# Computed binding of a nanobody to a post-SET domain-containing protein

The target was a post-SET domain-containing protein from the alga *Klebsormidium nitens*, and the binder was a nanobody. The site poses a mixed chemical problem. Greasy patches (target Phe40, Pro41, Trp91, Met169, Pro170, Leu172, Leu181) sit among acids (Glu43, Glu86, Glu174), bases (Lys167, Arg180) and histidines (His90, His120). A binder must cover the first without stranding charge against it, and must answer the second with suitable polar groups.

Every structure and every effect on binding given here was computed by a prediction model; none was measured, so all are best read as reasonable guesses.

Target: MAQADGTASSYVIDWSRNEQRDPGYEGLNPDVWIAESKQFPGEKELVVKAPIPKGAVVFTGHYLRERKGTIVTADELLSWPVEKREEFMHWTVQISDFEFQAATVREDGVPEDFAAFMNHSCDPTIWFLPDDWTMVARRDLKVGDAILLDYATAANSSPIVYLSNIKDMPCLCETKRCRRLLKGTDYLKKELWDLYGAHWSPSVYQMWKRDGIAPPQGEGVEPLDA

Starting nanobody: QVQLVESGGGLVQAGGSLRLSCAASGSGFGFLPIGWYRQAPGKQRDFLAVINVRGITYYADSVKGRFTISRDNAKNTAYLQMNSLKVEDTAVYYCAAWPASRPFRPYWGQGTQVTVSS

Predicted starting complex, target first:
């Protein structure tokens, strides 16, 4: 076998295919679709409909990078009644060390940004490029695989500690790496630094800078899942 | 949406037992993980126990060995059996149900008071 110049059949994303589907898919790989969860009927998730190789873009991050949602500060959220905070947080991502962004919810209750259907796993299938909103496949993804992110890498720490009347949350991912409890301080855990290397969102990088902590480096490790 | 109603709270002497029930209505009960929290006055809600749709359980260290969570999907009901109760177990107890794997957005019941006297 001779691959003289590295010109192999390559995975090429045809982003124009998103023009043929709901605008909520903007920024999502065209081979990623909303599906009803087989594990949790009545719930939605994002799944792979055609193979996506390791390192290929799954979500460009444009909604977060371009700050397209409703943005509220931590101080403002804390001034709200608990019920209002919890409603806002339903579709929310932390986008800096103090700012939170929620997708606008359509009349039918669906967020405008379908990336909001990414669920949590302690053994995720995607992760961030280092200090970047772009999310890529952490391994080769096959048809039917769910798009799963470890929420600690996105901004898990502030909502649990800051904004809810809840000390800890159970993890329900059922993977071999399951942490059992998700904590607002997970971004400080050495075990997760070893696991994810540099693959954390810009908001977590800002939290480390705020805390005077050098960011973890390295490649991280592959998922255990099959 | 799921609606949750707790029952079975009350006054009990230390060392005693109570069984809490969480009756659910609405769609999807048998498909949601169910858990229990408690909240003492002036404190955050503390995690106690969770049971997933397949019956796998997890407990907070503070109650492991004393509390048992179970579910009966045919009756749309989850249970928390509490044994060897201590005065520090006094709290309002809340049932929670989680949509999918998004642990930050549970549905909550209204709570039931448990008071443990010495």
């Amino acid at each position: 076998m001779a691959q003289a110049d590295g010109t192999a059949s390559s995975y090429v994303i045809d982003w124009s295919r998103n023009e043929q589907r709901d605008p909520g898919y903007e920024g999502l790989n065209p081979d990623v679709w909303i599906a009803e969860s087989k594990q949790f009927p009545g719930e939605k998730e994002l799944v792979v409909k055609a193979p996506i190789p390791k390192g290929a873009v799954v979500f460009t991050g444009h909604y977060l990078r371009e700050r397209k949602g409703t943005i509220v500060t931590a101080d403002e959220l804390l001034s709200w009644p608990v019920e209002k905070r919890e409603e806002f947080m339903h579709w929310t991502v932390q986008i800096s060390d103090f700012e939170f962004q929620a997708a606008t919810v359509r009349e039918d209750g669906v967020p405008e940004d379908f990336a909001a259907f990414m669920n949590h796993s302690c053994d995720p299938t995607i992760w961030f490029l280092p200090d970047d909103w772009t999310m890529v496949a952490r391994r080769d993804l096959k048809v039917g695989d769910a798009i799963l992110l470890d929420y600690a890498t996105a901004a898990n720490s502030s909502p649990i500690v800051y904004l809810s009347n809840i000390k800890d949350m159970p993890c329900l991912c059922e993977t071999k790496r399951c942490r059992r409890l998700l904590k607002g301080t997970d971004y400080l855990k050495k075990e997760l630094w070893d696991l994810y290397g540099a693959h954390w969102s810009p908001s977590v990088y800002q939290m480390w800078k705020r805390d005077g902590i050098a960011p973890p480096q390295g490649e991280g490790v592959e998922p255990l899942d099959a | 949406q799921v609606q949750l109603v707790e029952s079975g709270g009350g006054l009990v002497q230390a060392g005693g037992s109570l069984r809490l029930s969480c009756a659910a209505s609405g769609s999807g009960f048998g498909f949601l993980p169910i858990g229990w929290y408690r909240q003492a006055p002036g404190k955050q809600r503390d995690f106690l126990a969770v049971i997933n749709v397949r019956g796998i359980t997890y407990y907070a260290d503070s109650v492991k060995g004393r509390f048992t969570i179970s579910r009966d999907n045919a009756k749309n009901t989850a249970y928390l059996q509490m044994n060897s109760l201590k005065v520090e177990d006094t709290a309002v107890y809340y049932c929670a149900a989680w949509p999918a794997s998004r642990p930050f957005r549970p549905y909550w019941g209204q709570g039931t008071q448990v008071t443990v006297s010495s």

Residue numbers simply count along each chain, not by an antibody scheme. Each round tested two swaps together on the running best, which at first was the starting nanobody.

## 1. A100W and R102I

Both swaps fell in CDR3. Binder Ala100 rested on target Phe40; binder Arg102 lay against Trp91, and its side chain hydrogen-bonded to the backbone of Ala116. The pair came out behind in the prediction, and the running best stood. Trp100 covered Phe40 and Leu172, while Ile102 touched His90 and Trp91. Isoleucine cannot hydrogen-bond through its side chain, so the Ala116 link was lost, but whether that loss or the bulky tryptophan mattered more is unresolved.

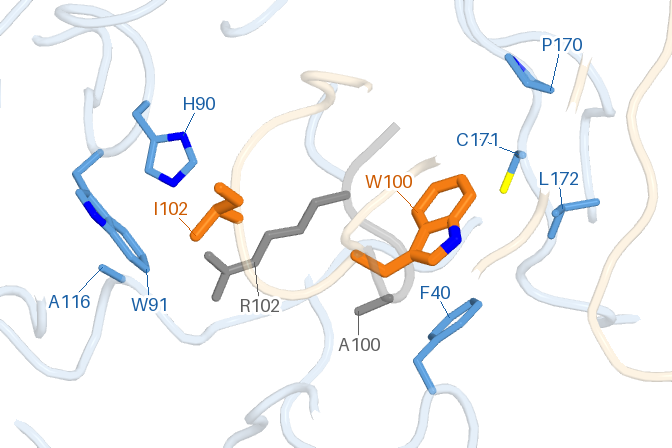
A100W and R102I, with the old side chains gray, the new ones orange and target residues including Phe40, Trp91 and Leu172 blue. Dashes in these pictures mark polar contacts in a single prediction; the description keeps to bonds found in a majority of the models.

## 2. P99A and S101E

Binder Pro99 in CDR3 sat against target Glu43, and nearby Ser101 only grazed Asn119. Together the swaps were predicted to be harmful, so neither was kept. Ala99 still touched Glu43. Glu101 reached Asn119 and gained a backbone hydrogen bond to Tyr151, but it also brought a negative charge near the target's own Glu43. That repulsion may explain the result.

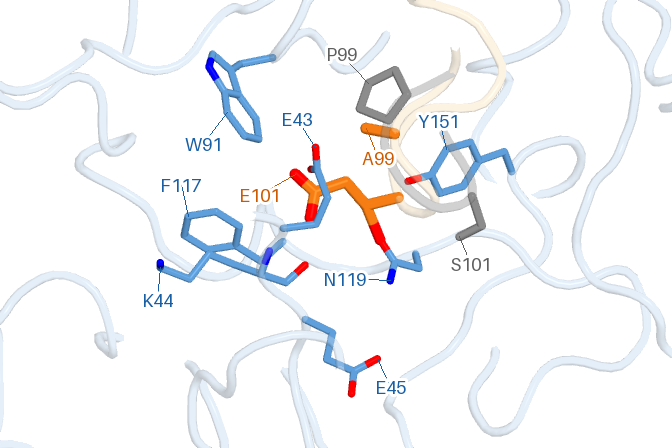
P99A and S101E beside target residues Glu43, Asn119 and Tyr151.

## 3. G28T and I34M

These CDR1 swaps lay away from the contact surface: neither binder Gly28 nor Ile34 held a steady contact with the target. The prediction barely moved, and the running best was unchanged. Thr28 and Met34 made no lasting contact either, which probably accounts for the level result.

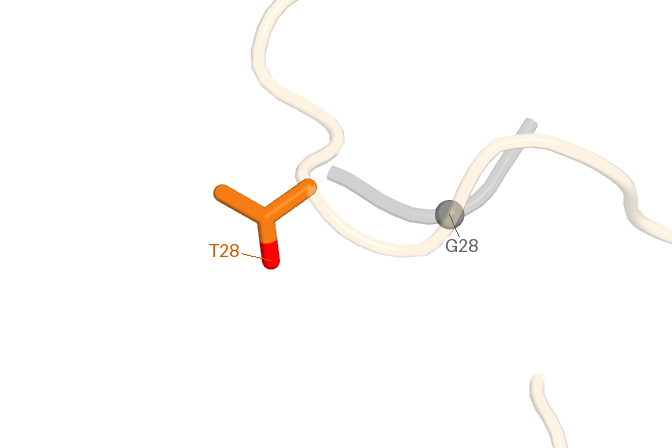
G28T, with the old binder laid onto the new pose; no target residue is close enough to be drawn.

## 4. V50G and R105Y

Binder Val50, in CDR2, covered target Pro170. In CDR3, the side chain of Arg105 lay on His90 and hydrogen-bonded to its backbone. This pair was predicted to be harmless, about level with the running best, and was not carried forward. Gly50 lost its steady contact, but Tyr105 lay on Met89 and His90 and hydrogen-bonded to the backbone of Thr92. Tyrosine is both aromatic and polar, so it may have stood in for the arginine.

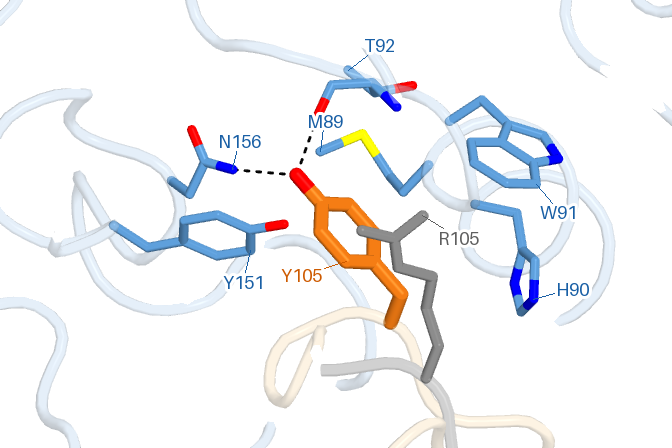
R105Y near target residues Met89, His90 and Thr92.

## 5. F31H and S101E

Binder Phe31, in CDR1, rested on target Pro41. S101E returned, this time with a different partner. The outcome was about even, and the running best stayed as it was. His31 kept the Pro41 contact. Glu101 touched Asn119 and Leu172, and its side chain hydrogen-bonded to the backbone of Cys173. Glutamate at 101 was therefore not costly in every pairing, perhaps because here it found a polar partner.

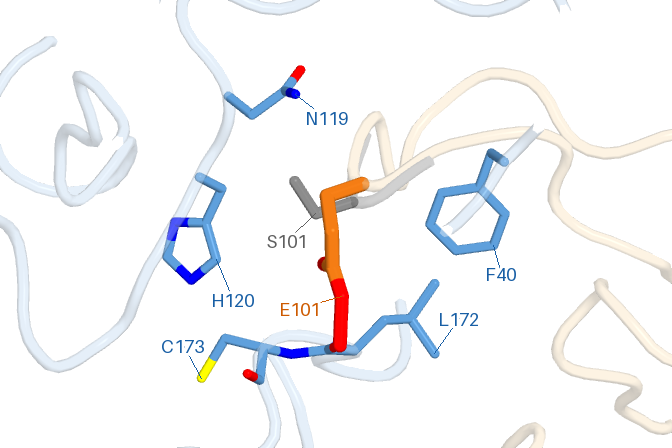
S101E near target residues Asn119, Leu172 and Cys173.

## 6. F31V and V50E

Here binder Phe31, on target Pro41, became valine, and Val50, on Pro170, became glutamate. The pair fell far behind in the prediction and was dropped. The model gave no trustworthy placement, so no new contacts can be described. One likely factor is the negative charge put beside nonpolar Pro170, although F31V was never tested apart from it.

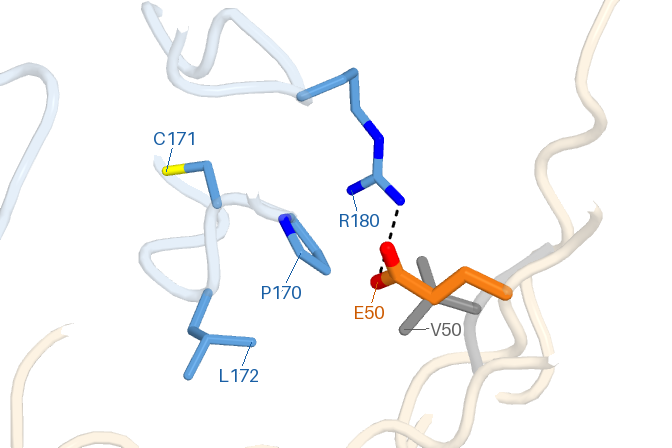
V50E near target residues Pro170, Leu172 and Arg180.

## 7. Y58D and P103E

Binder Tyr58, in CDR2, covered target Arg180 and Leu181. Pro103, in CDR3, brushed Met169 and Pro170. The two swaps were predicted to be strongly harmful, and the running best stood. Again the binding pose was too uncertain to read contacts from. Both swaps put an acid where the neighbors were at least partly greasy, a plausible mismatch, but their separate costs are unknown.

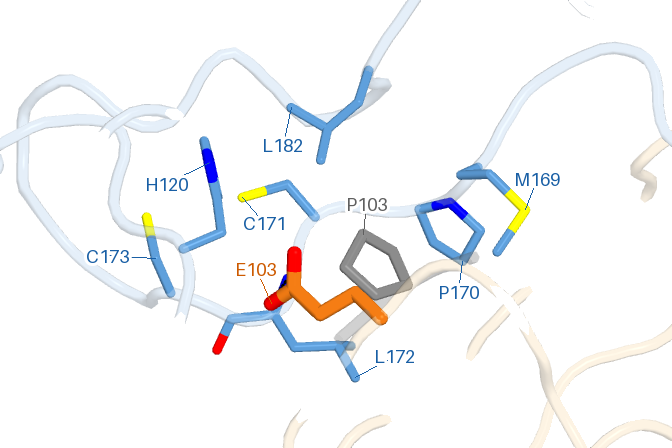
P103E near target residues Met169, Pro170 and Leu182.

## 8. Y58E and S101D

Binder Tyr58 again gave up its place over target Arg180 and Leu181, now to glutamate, while Ser101, near Asn119, became aspartate. This version came out behind and was set aside. Glu58 formed a salt bridge with Arg180 but no longer covered Leu181, and Asp101 only skimmed Gly42. Binder Arg102 also left Trp91. The new charge pair apparently did not repay the lost nonpolar cover.

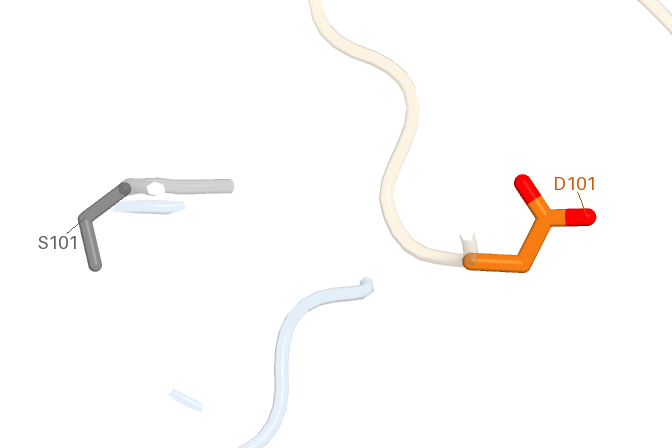
S101D, with the old binder laid onto the new pose; no target residue is close enough to be drawn.

## 9. P103Y and R105K

Binder Pro103 had only slight contact with target Met169 and Pro170, whereas Arg105 lay on His90 and bonded to its backbone. The swaps made no real difference in the prediction, and the running best was kept. Tyr103 settled on His90 and Trp91. Lys105 lay along Glu86 and formed a salt bridge with Glu87. Lysine keeps arginine's positive charge, which probably helped beside these acids.

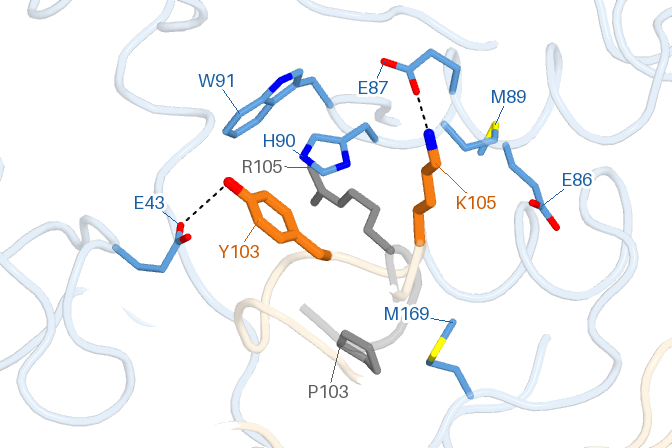
P103Y and R105K near target residues Glu86, Glu87, His90 and Trp91.

## 10. F31R and R102N

Binder Phe31 rested on target Pro41; Arg102 touched Trp91 and its side chain held the Ala116 backbone. The result was again near level, with no change to the running best. Arg31 still lay on Pro41, while Asn102 merely brushed Asn119. Losing the Ala116 link was thus tolerated in this pairing, though F31R could have masked a cost.

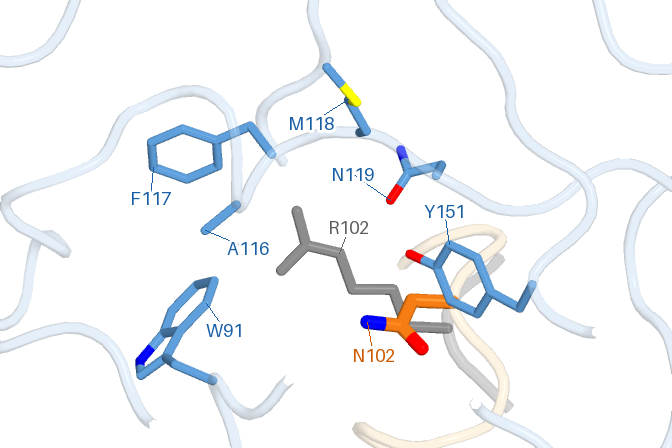
R102N near target residues Trp91, Ala116 and Asn119.

## 11. F31I and R102P

The same two binder positions changed again, Phe31 to isoleucine and Arg102 to proline. The combination was predicted to be harmful, and the running best stood. Pro102 gained contact with target Met118, Asn119 and Tyr151, but Ile31 lost Pro41 and only grazed Phe40. His31 and Arg31 had both kept Pro41 in level rounds, so its loss is a reasonable suspect.

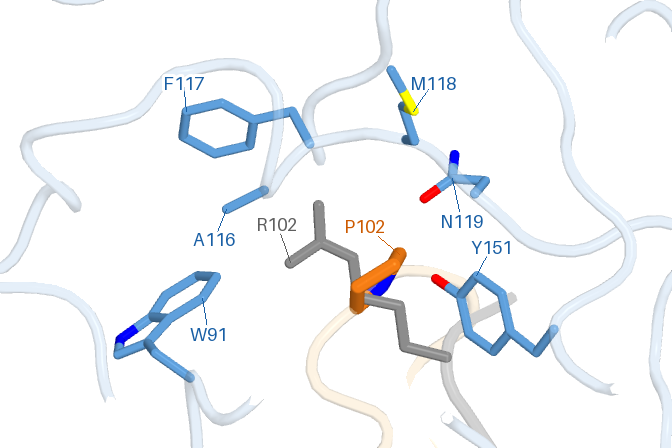
R102P near target residues Met118, Asn119 and Tyr151.

## 12. Y58F and F104D

Binder Tyr58 covered target Arg180 and Leu181. Phe104, in CDR3, touched Tyr151, Asn156, Ile160 and Met169. This pair came out ahead, and both swaps entered the running best. Phe58 kept both of its neighbors. Asp104 gave up Ile160 but gained a hydrogen bond to Asn156, while unchanged Ser101 picked up Phe40, Asn119 and a backbone-to-backbone bond with His120. A polar group at 104 probably suited Asn156, though the gain cannot be divided between the swaps.

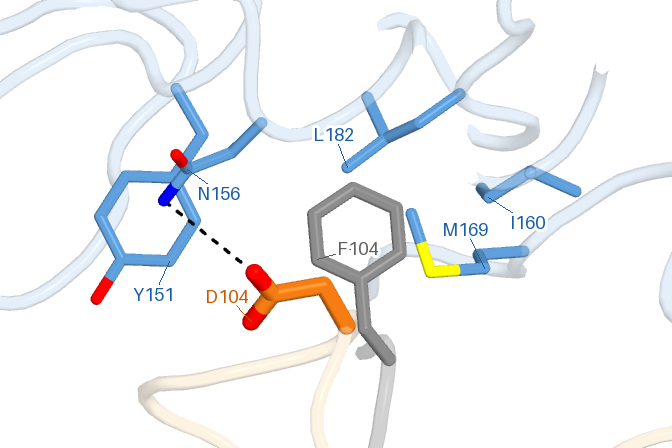
F104D near target residues Tyr151, Asn156 and Met169.

## 13. R54P and P106L

Binder Arg54, in CDR2, held a salt bridge with target Glu174. Pro106, in CDR3, only grazed His90 and Ile166. The prediction put this pair ahead, and both swaps joined the running best. Pro54 had no steady contact, so the salt bridge was gone. Leu106 covered Ile166 and Met169, and its backbone hydrogen-bonded to His90. The larger nonpolar side chain likely offset the lost charge pair.

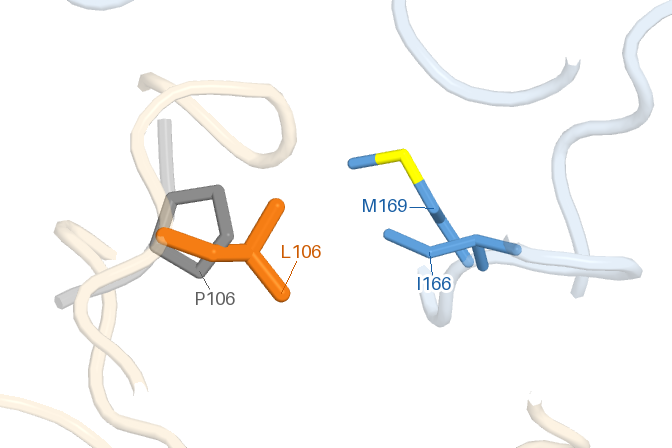
P106L near target residues Ile166 and Met169.

## 14. P103F and Y107N

In the updated design, binder Pro103 lay on target His120 and Leu182, and Tyr107 lay on His90. The swaps came out far behind, leaving the running best intact. Phe103 spread over Tyr151, Ile160, Met169 and Leu182, yet Asn107 had no lasting contact, and the backbone bonds from Ala100 and Ser101 to Glu43 disappeared. Losing the aromatic ring over His90 may have contributed, but no round isolated it.

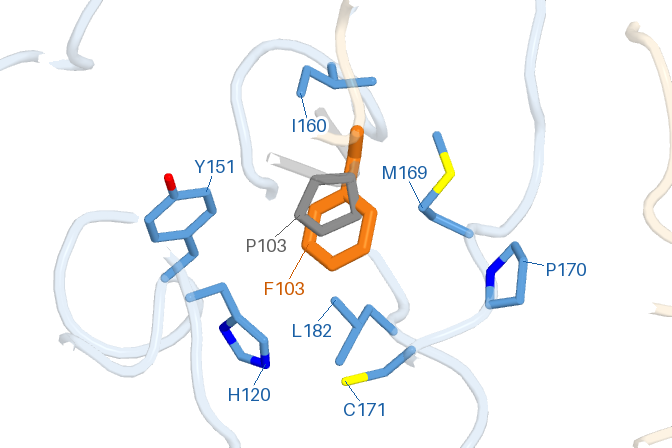
P103F near target residues His120, Tyr151, Met169 and Leu182.

## 15. P33A and S101G

Binder Pro33, in CDR1, covered target Leu172. Ser101 touched Phe40 and Asn119, its side chain hydrogen-bonded to Glu43 and Asn119, and its backbone bonded to Glu43 and His120. The pair was predicted to be helpful, and both swaps were carried forward. Ala33 barely reached Leu172, and Gly101 kept only the backbone bonds. The side-chain contacts were evidently dispensable here, but the contacts do not explain the gain.

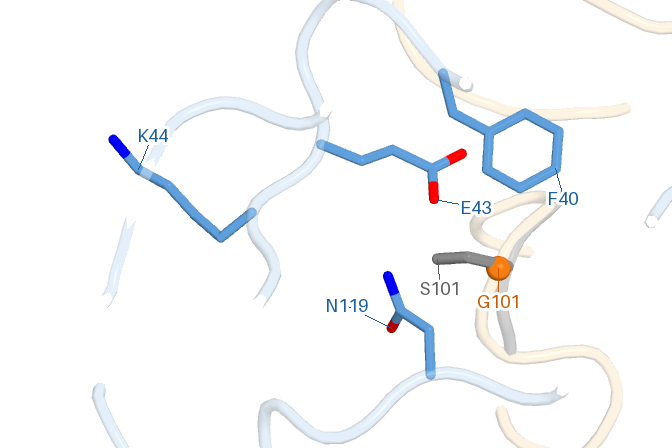
S101G near target residues Phe40, Glu43 and Asn119.

## 16. R102Y and R105M

Binder Arg102 hydrogen-bonded to target Tyr151 and the Ala116 backbone and touched Asn119. Arg105 lay on His90 and Trp91, with a hydrogen bond to His90. Replacing both was predicted to be severely harmful, and the running best remained. No dependable pose emerged. Removing two positive, hydrogen-bonding side chains at once is a likely cause, though their shares are unknown.

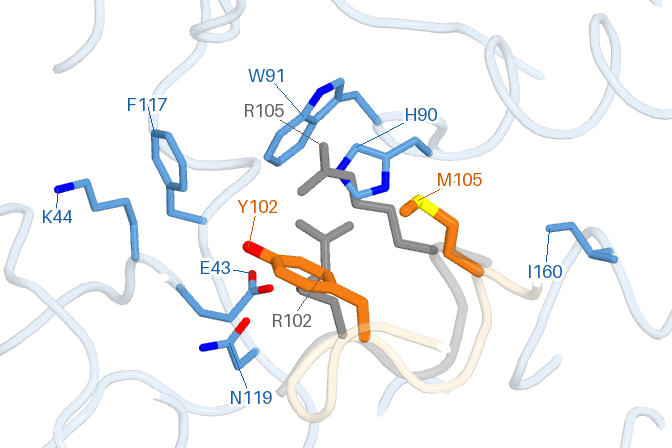
R102Y and R105M near target residues Glu43, His90, Trp91 and Asn119.

## The final design

The best design overall was the one from round 15, carrying P33A, R54P, Y58F, S101G, F104D and P106L. It was predicted to be far better than the starting nanobody, with a confidently modelled interface.

Final nanobody: QVQLVESGGGLVQAGGSLRLSCAASGSGFGFLAIGWYRQAPGKQRDFLAVINVPGITFYADSVKGRFTISRDNAKNTAYLQMNSLKVEDTAVYYCAAWPAGRPDRLYWGQGTQVTVSS

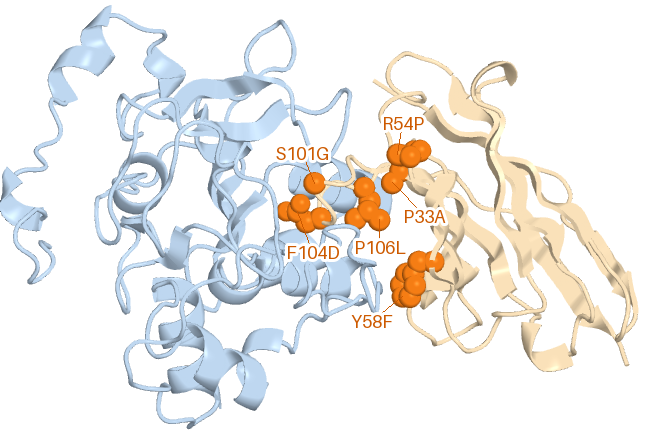
The whole final complex, with the target pale blue, the binder pale orange and the side chains that differ from the start shown as orange spheres.

## What this target wants from a binder

The predictions favor a nonpolar or aromatic side chain at binder position 58, over target Arg180 and Leu181; both acids tried there fared poorly, each alongside another swap. Position 50, beside Pro170, tolerated glycine but probably not glutamate. Position 31 seems to need contact with Pro41, which histidine and arginine also supplied.

In CDR3, the favored pattern is leucine at 106 over Met169, a small residue at 101 whose backbone bonds to Glu43 and His120, and aspartate at 104 near Tyr151. Position 105 appears to want a polar side chain that can bond around His90: arginine, lysine and tyrosine all served. Arginine at 102 is best kept, although asparagine was tolerated once. Tyr107 is also worth keeping over His90.

The things to avoid are acids against the greasy surface, negative charge close to Glu43, and the loss of both CDR3 arginines together. Framework residues Tyr37, Gln44, Arg45, Phe47 and Trp108 also line the modelled interface, but were never varied. Because swaps were always paired, each lesson about a single position remains tentative.